# Variants of a minibinder against antibiotic biosynthesis monooxygenase

The target is an antibiotic biosynthesis monooxygenase from unclassified Betaproteobacteria.

Target sequence: MILEVAILHIKPEEMSRFEAAFPKAEAIVSSIPGYISHELQRCIETKGRYHFLIRWESVEAHMVNFRQSPKLQDFRALVGPFFAQPPVAEHFERVTASHI

Starting binder sequence: SELERLRERTEELLRRLAEVQRRIYRKSGYSRDLGEALNLIEKLEYLGDQVEYAMEAEARGELTEEEREELKRTAEEVFSQAEEFIREMEAKLQ

In silico complex, binder last:
Amino acid sequence: MILEVAILHIKPEEMSRFEAAFPKAEAIVSSIPGYISHELQRCIETKGRYHFLIRWESVEAHMVNFRQSPKLQDFRALVGPFFAQPPVAEHFERVTASHI
Amino acid sequence: SELERLRERTEELLRRLAEVQRRIYRKSGYSRDLGEALNLIEKLEYLGDQVEYAMEAEARGELTEEEREELKRTAEEVFSQAEEFIREMEAKLQ
Repeated sequence: MILEVAILHIKPEEMSRFEAAFPKAEAIVSSIPGYISHELQRCIETKGRYHFLIRWESVEAHMVNFRQSPKLQDFRALVGPFFAQPPVAEHFERVTASHI
Repeated sequence: SELERLRERTEELLRRLAEVQRRIYRKSGYSRDLGEALNLIEKLEYLGDQVEYAMEAEARGELTEEEREELKRTAEEVFSQAEEFIREMEAKLQ
């Protein structure tokens, strides 16, 4: 199990529309083989900055099952118009955890 | 057209990066090079969207010369970064 952390930069004037559109986009991601869960976080300090956190069974679930499928284009069509910058994404393995 | 050439070049580089990314993974697994490939792919995907929006705006007579020049400058920068990365990876993957 790995965590994808995608940093999204949304045009400040589009934040409400982005958040309203996101449920359809997340339904696409949740349909991908190897998807586990996700969370969209809005940065408190920086307007328009979000973290889209996705737990995948493997890096390949993100990089192959999602990114090499036609569903990637469906996802990008729903949320891409709101982006002010390219997304940046990295993958993380858990080192420690607390169950709170 | 100029915008069509930007779109074609973007799609070409995306195809080349996808191939390079698969080769990197096969040789060395997930690594810094693979992460860099992903982020260049994200930049090219974003650029491709901006080119499509510009083409739509141009068709409506709503694309300013300033917007066109900014898009071209951004595209050239991203293309250069992607081409340099691909060249470097192809040499490493020999």

All structures and effects on binding described here are predicted by computation, and none has been measured experimentally.

## Leu34Tyr

Leu34Tyr, in binder helix 2, is predicted to be advantageous relative to the starting design. Leucine makes no persistent contact, whereas tyrosine lies against target Met63, suggesting that the longer aromatic side chain reaches additional hydrophobic surface. Binder Tyr30 also takes over from Tyr25 in hydrogen bonding to target Glu60. This mutant becomes the working design, the parent and point of comparison for further mutations.

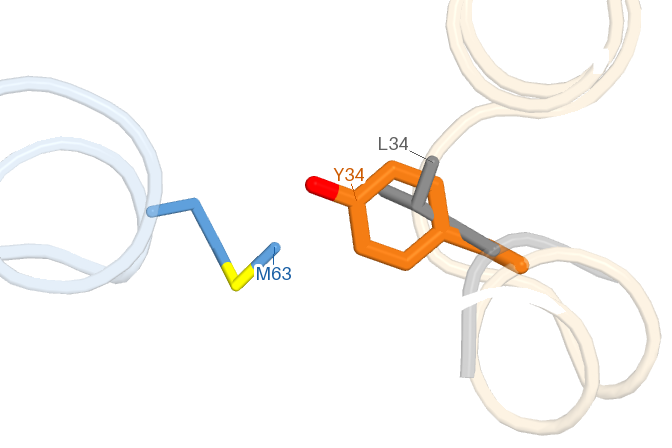
Leu34Tyr beside target Met63, with the old side chain in gray, the new one in orange and the target in blue. The close-ups each come from a single predicted structure, whose polar contacts are dashed; some don't hold up in repeat predictions, and the text doesn't count them.

## Leu38His

Leu38His, in helix 2, is expected to reduce affinity and is not kept. Leucine sits among target Met63, Arg67 and Ala89. Histidine loses Ala89, and binder Glu42 parts from target Pro87. The polar ring may be a poorer match for the nonpolar surfaces that leucine covers.

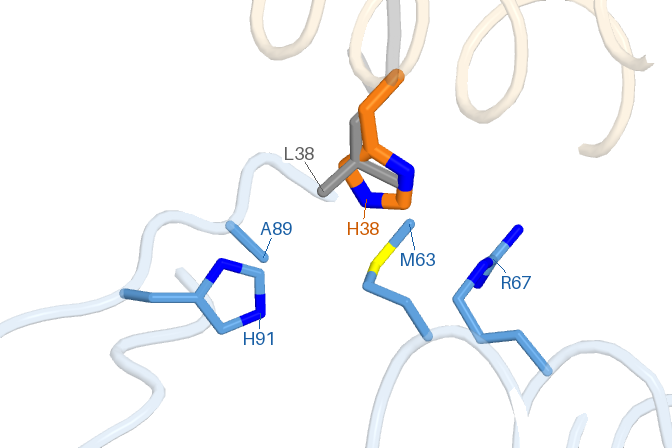
Leu38His with target Met63, Arg67, Ala89 and His91.

## Ile41Glu and Glu42Trp

The helix 2 mutant Ile41Glu/Glu42Trp is expected to be a much weaker binder than the working design. Trp42 rests against target Arg67 and Pro87 but cannot reproduce the salt bridge from Glu42 to Arg67. Glu41 forms its own bridge to that arginine, which isoleucine only grazed. The position of the negative charge may therefore matter, although the two effects cannot be separated. Neither mutation is retained.

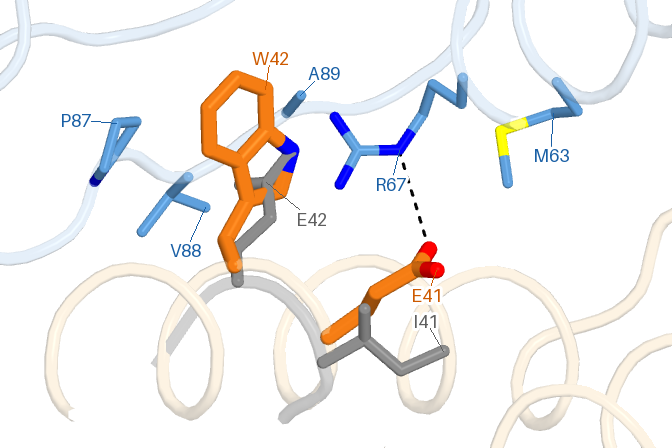
Ile41Glu and Glu42Trp with target Met63, Arg67, Pro87, Val88 and Ala89.

## Leu38Trp and Glu42Asn

Together, Leu38Trp and Glu42Asn are predicted to be severely damaging and are set aside. Trp38 keeps the partners of leucine, reaches target His62 and hydrogen bonds to the backbone of target Ala89. The shorter, neutral Asn42 gives up the salt bridge to target Arg67 and only skims the surface. That loss plausibly outweighs the added contacts, but the bulk of tryptophan could also contribute.

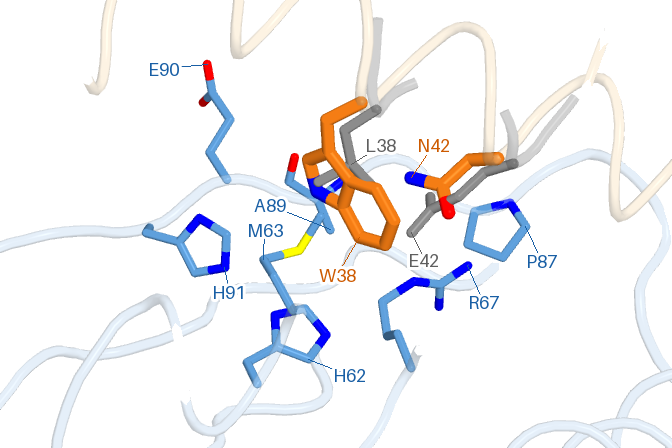
Leu38Trp and Glu42Asn with target residues including His62, Met63, Arg67, Pro87 and Ala89.

## Tyr30Leu and Lys43Leu

Combining Tyr30Leu, in the loop before helix 2, with Lys43Leu, within that helix, is expected to reduce affinity. Leu30 still meets target Val59 but loses both packing and hydrogen bonding with target Glu60, which bonds to binder Tyr25 instead. Leu43 touches target Pro86, as lysine did. The contacts point toward the loop mutation without isolating it, and both are dropped.

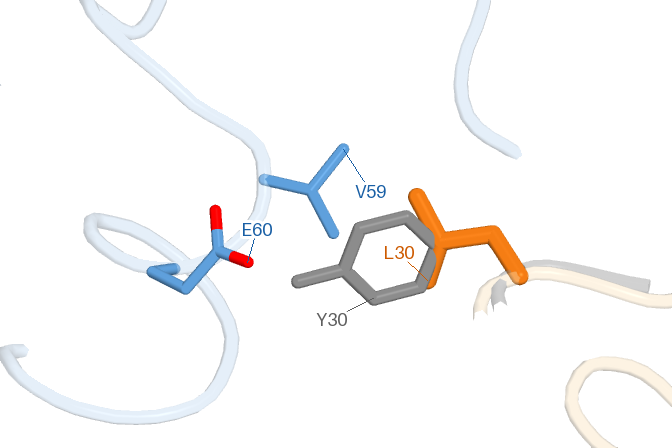
Tyr30Leu with target Val59 and Glu60.

## Gln21Phe

In helix 1, Gln21Phe is predicted to be damaging, so glutamine stays. Phenylalanine turns a marginal contact with target Met63 into close packing. However, binder Tyr30 no longer lies against target Glu60, which gains a hydrogen bond from binder Tyr25. The added ring may unsettle the neighboring loop at a cost greater than its benefit.

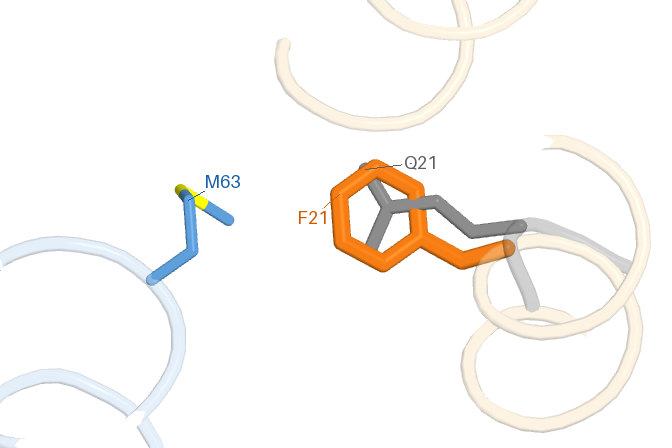
Gln21Phe beside target Met63.

## Asn39Val and Asp49Asn

The helix 2 pair Asn39Val and Asp49Asn is expected to reduce affinity sharply and is not adopted. Val39 loses the hydrogen bond to the backbone of target Ala89, and Asn49 trades a salt bridge with target Arg76 for a glancing contact. Arg76 also loses its backbone hydrogen bond with binder Glu45, while pairing with binder Glu42. Removing the charge is a plausible cause, although this mutant alone cannot apportion the effect.

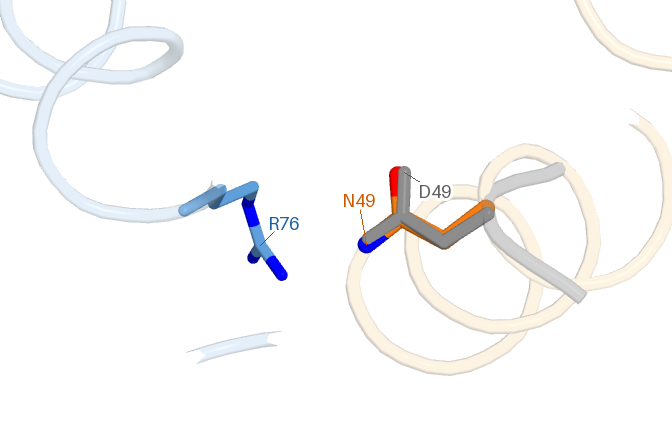
Asp49Asn beside target Arg76.

## Tyr46Trp

Tyr46Trp, in helix 2, is predicted to be tolerated. Tyrosine lies along the target loop from Phe83 to Pro86 and hydrogen bonds to the Ala84 backbone. Tryptophan covers Ala84 through Pro86 and bonds to the Phe83 backbone instead. Either ring appears to suit this surface, and with no clear gain, tyrosine remains.

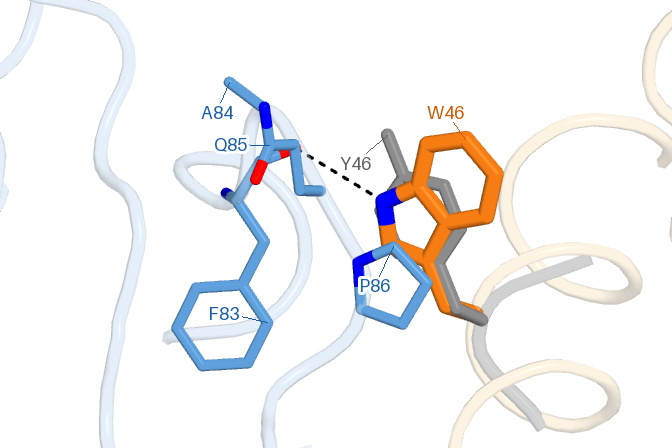
Tyr46Trp with target Phe83, Ala84, Gln85 and Pro86.

## Tyr30Arg

The loop mutant Tyr30Arg is expected to be a weaker binder and is discarded. Arginine preserves contact with target Val59 and forms a salt bridge with target Glu60, replacing the packing and hydrogen bond of tyrosine. A charge pair on a flexible side chain may be worth less here than a rigid ring bearing a hydroxyl.

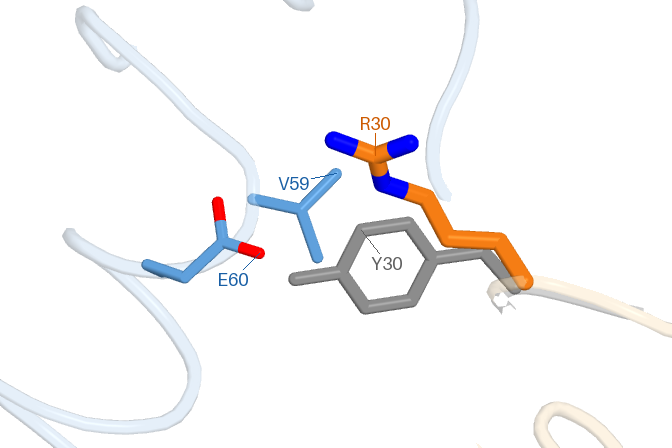
Tyr30Arg with target Val59 and Glu60.

## Leu38Ile

Leu38Ile is predicted to be highly damaging, and leucine is retained. Isoleucine touches target Met63 but loses target Arg67 and Ala89, while binder Tyr30 stops resting on target Glu60. Because the two isomers are similarly hydrophobic, shape is the likely explanation: branching next to the backbone may keep the side chain from filling the site.

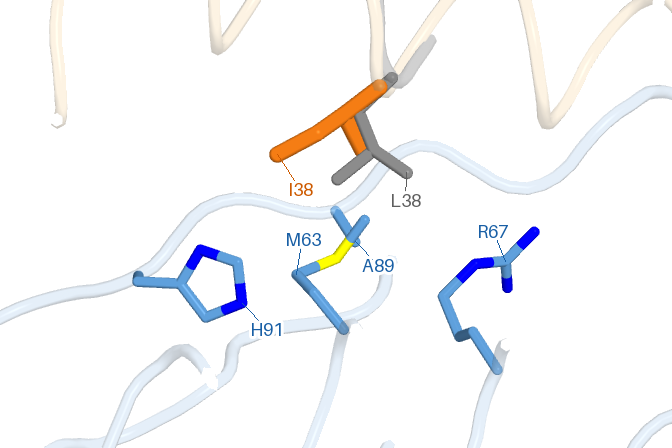
Leu38Ile with target Met63, Arg67, Ala89 and His91.

## Ile41Ser

Affinity is expected to change little with Ile41Ser, which is not carried forward. Both side chains make only faint contact with target Arg67, consistent with a peripheral position. Elsewhere, binder Glu42 gains a salt bridge to target Arg76 and binder Asn39 meets target Val88, while binder Tyr30 loses its packing against target Glu60.

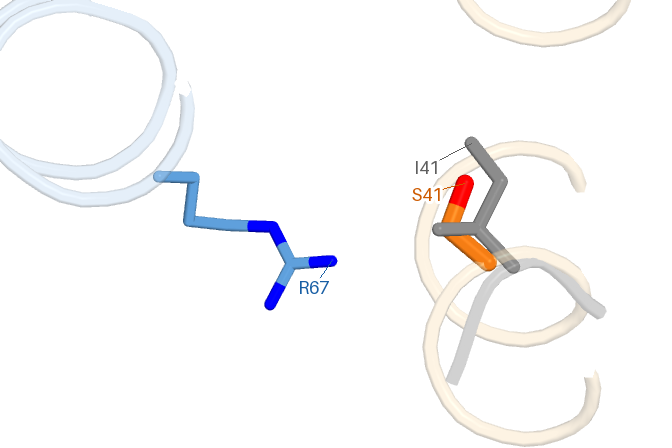
Ile41Ser beside target Arg67.

## Asn39Tyr

Asn39Tyr is predicted to be tolerated, leaving the working design unchanged. The hydrogen bond from asparagine to the backbone of target Ala89 gives way to contact between tyrosine and target Val88. That bond thus seems replaceable, which hints that Asp49Asn was the more costly part of Asn39Val/Asp49Asn.

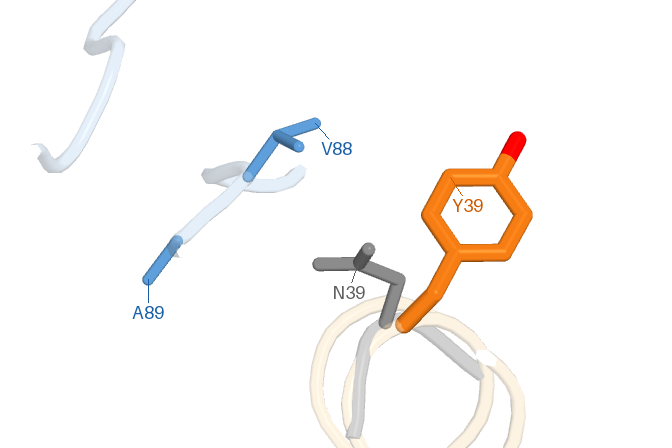
Asn39Tyr with target Val88 and Ala89.

## Tyr30Leu and Glu45Gln

With Tyr30Leu in the loop and Glu45Gln in helix 2, the design is expected to be a far weaker binder. Leu30 again loses target Glu60. Gln45 maintains the contacts with target Arg76 but offers target Arg67 a hydrogen bond in place of a salt bridge. The penalty exceeds that of Tyr30Leu/Lys43Leu, suggesting that charge at position 45 matters, though Glu45Gln is not examined alone. Neither mutation is kept.

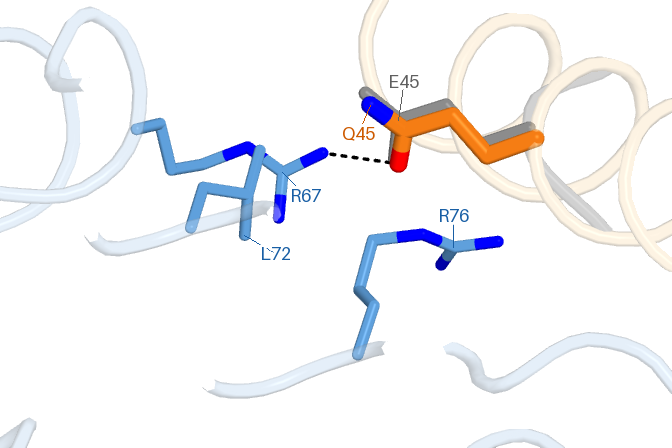
Glu45Gln with target Arg67, Leu72 and Arg76.

## Tyr34Lys

Tyr34Lys is expected to reduce affinity, so tyrosine stays. Lysine loses target Met63 and finds no lasting partner, and binder Tyr30 disengages from target Val59 and Glu60. New contacts from binder Gln21, Tyr25 and Asp49 apparently do not compensate. Tyr34 may both cover the methionine and help position the binder loop.

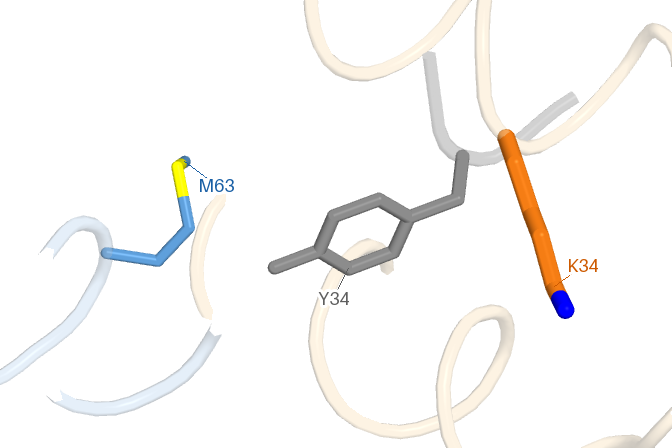
Tyr34Lys beside target Met63.

## Tyr46Ile

Tyr46Ile is predicted to be strongly damaging and is rejected. The mutant cannot be placed reliably on the target, so its contacts are unknown. A short, branched side chain presumably cannot span target Phe83 through Pro86 as an aromatic ring does.

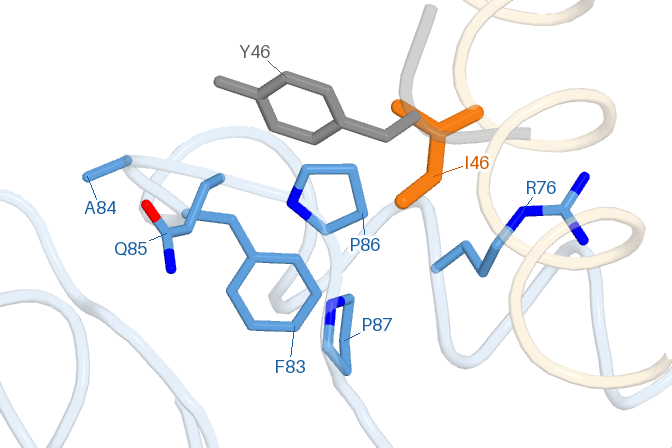
Tyr46Ile with target Arg76 and Phe83 through Pro87.

## Asp49Glu

The Asp49Glu mutant is expected to bind about as well as the working design, which keeps aspartate. Glutamate preserves the salt bridge to target Arg76 and also lies against it, while binder Glu45 loses its contacts with that residue. Negative charge appears more important than side-chain length at position 49.

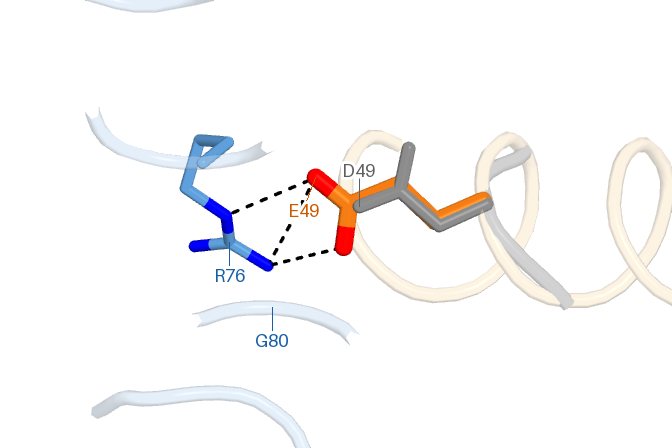
Asp49Glu with target Arg76 and Gly80.

## Leu38Tyr and Tyr46Trp

Leu38Tyr with Tyr46Trp is predicted to be tolerated but is not adopted. Tyr38 retains target Met63, Arg67 and Ala89 and adds His62, although binder Glu42 loses target Pro87. Trp46 again shifts its hydrogen bond from the backbone of target Ala84 to that of Phe83. Position 38 can apparently accept a larger side chain that preserves the contacts of leucine.

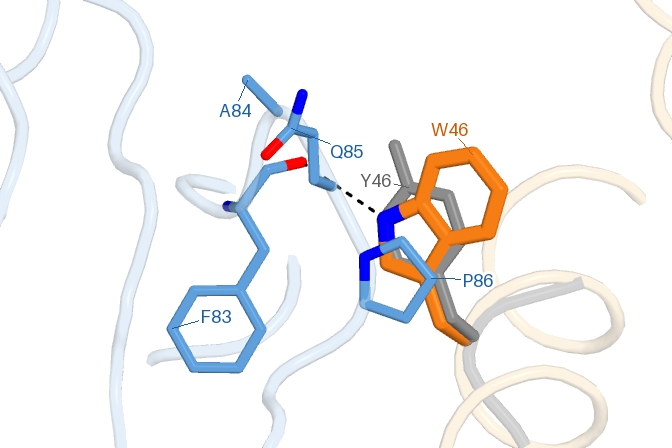
Tyr46Trp alongside target Phe83 through Pro86.

## Glu52Gly and Val78Phe

Glu52Gly in helix 2 and Val78Phe in helix 3 are together expected to enhance affinity. Position 52 has no sustained target contact before or after. Phe78 reaches target Pro86, which valine did not, and binder Tyr53 settles against target Gly80. Wider aromatic coverage is a reasonable explanation, but neither mutation can be credited alone. Both enter the working design.

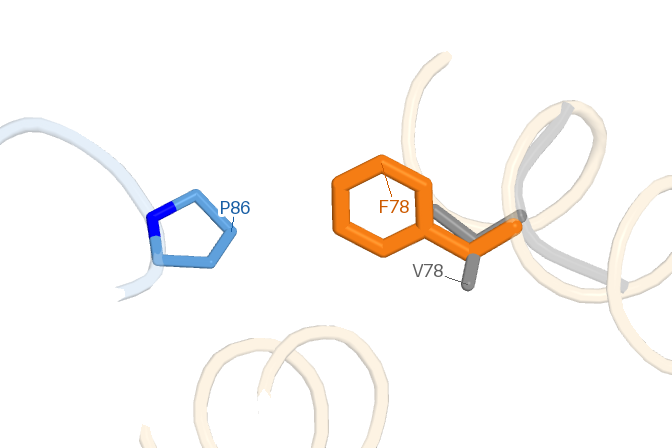
Val78Phe beside target Pro86.

## Tyr46Phe

In the updated working design, Tyr46Phe is predicted to be tolerated. Phenylalanine still covers target Phe83 through Pro86 but lacks the hydrogen bond to the Ala84 backbone, and binder Tyr53 loses target Gly80. The ring therefore seems to contribute more than the hydroxyl. Tyrosine is retained.

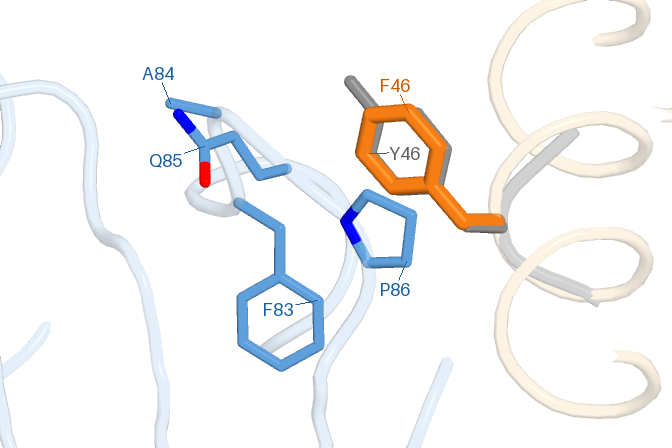
Tyr46Phe with target Phe83, Ala84, Gln85 and Pro86.

## Final design: Leu34Tyr, Glu52Gly and Val78Phe

The best design in the series carries Leu34Tyr, Glu52Gly and Val78Phe. It is expected to be a much stronger binder than the starting design, and its interface is modelled with confidence.

Final binder sequence: SELERLRERTEELLRRLAEVQRRIYRKSGYSRDYGEALNLIEKLEYLGDQVGYAMEAEARGELTEEEREELKRTAEEFFSQAEEFIREMEAKLQ

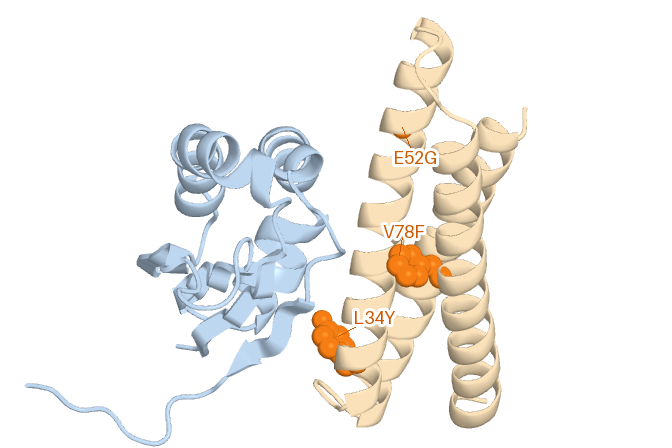
The final complex, with the target in pale blue, the binder in pale orange and side chains that differ from the start as orange spheres.

The predictions favor a binder whose second helix presents acidic side chains between hydrophobic patches. Binder Glu42 and Glu45 pair with target Arg67, and either aspartate or glutamate at position 49 pairs with target Arg76. Every mutant lacking one of these charges is predicted to bind much more weakly, although each also carries a second mutation.

On one side, the favored binder residues are Tyr30 against target Val59 and Glu60, Tyr34 against target Met63, and a side chain at position 38 that reaches target Met63, Arg67 and Ala89, as leucine or tyrosine does. On the other, target Phe83 through Pro86 calls for an aromatic ring at binder position 46, whether tyrosine, phenylalanine or tryptophan. Binder Lys43 and Phe78 add cover over target Pro86, and binder Tyr53 over target Gly80 and Pro81. Binder positions 39 and 41 appear more permissive.

The predictions argue against neutralizing the binder's interface acids, placing isoleucine at 38 or 46 or histidine at 38, exchanging the tyrosines at 30 and 34 for flexible basic residues, and introducing phenylalanine at 21.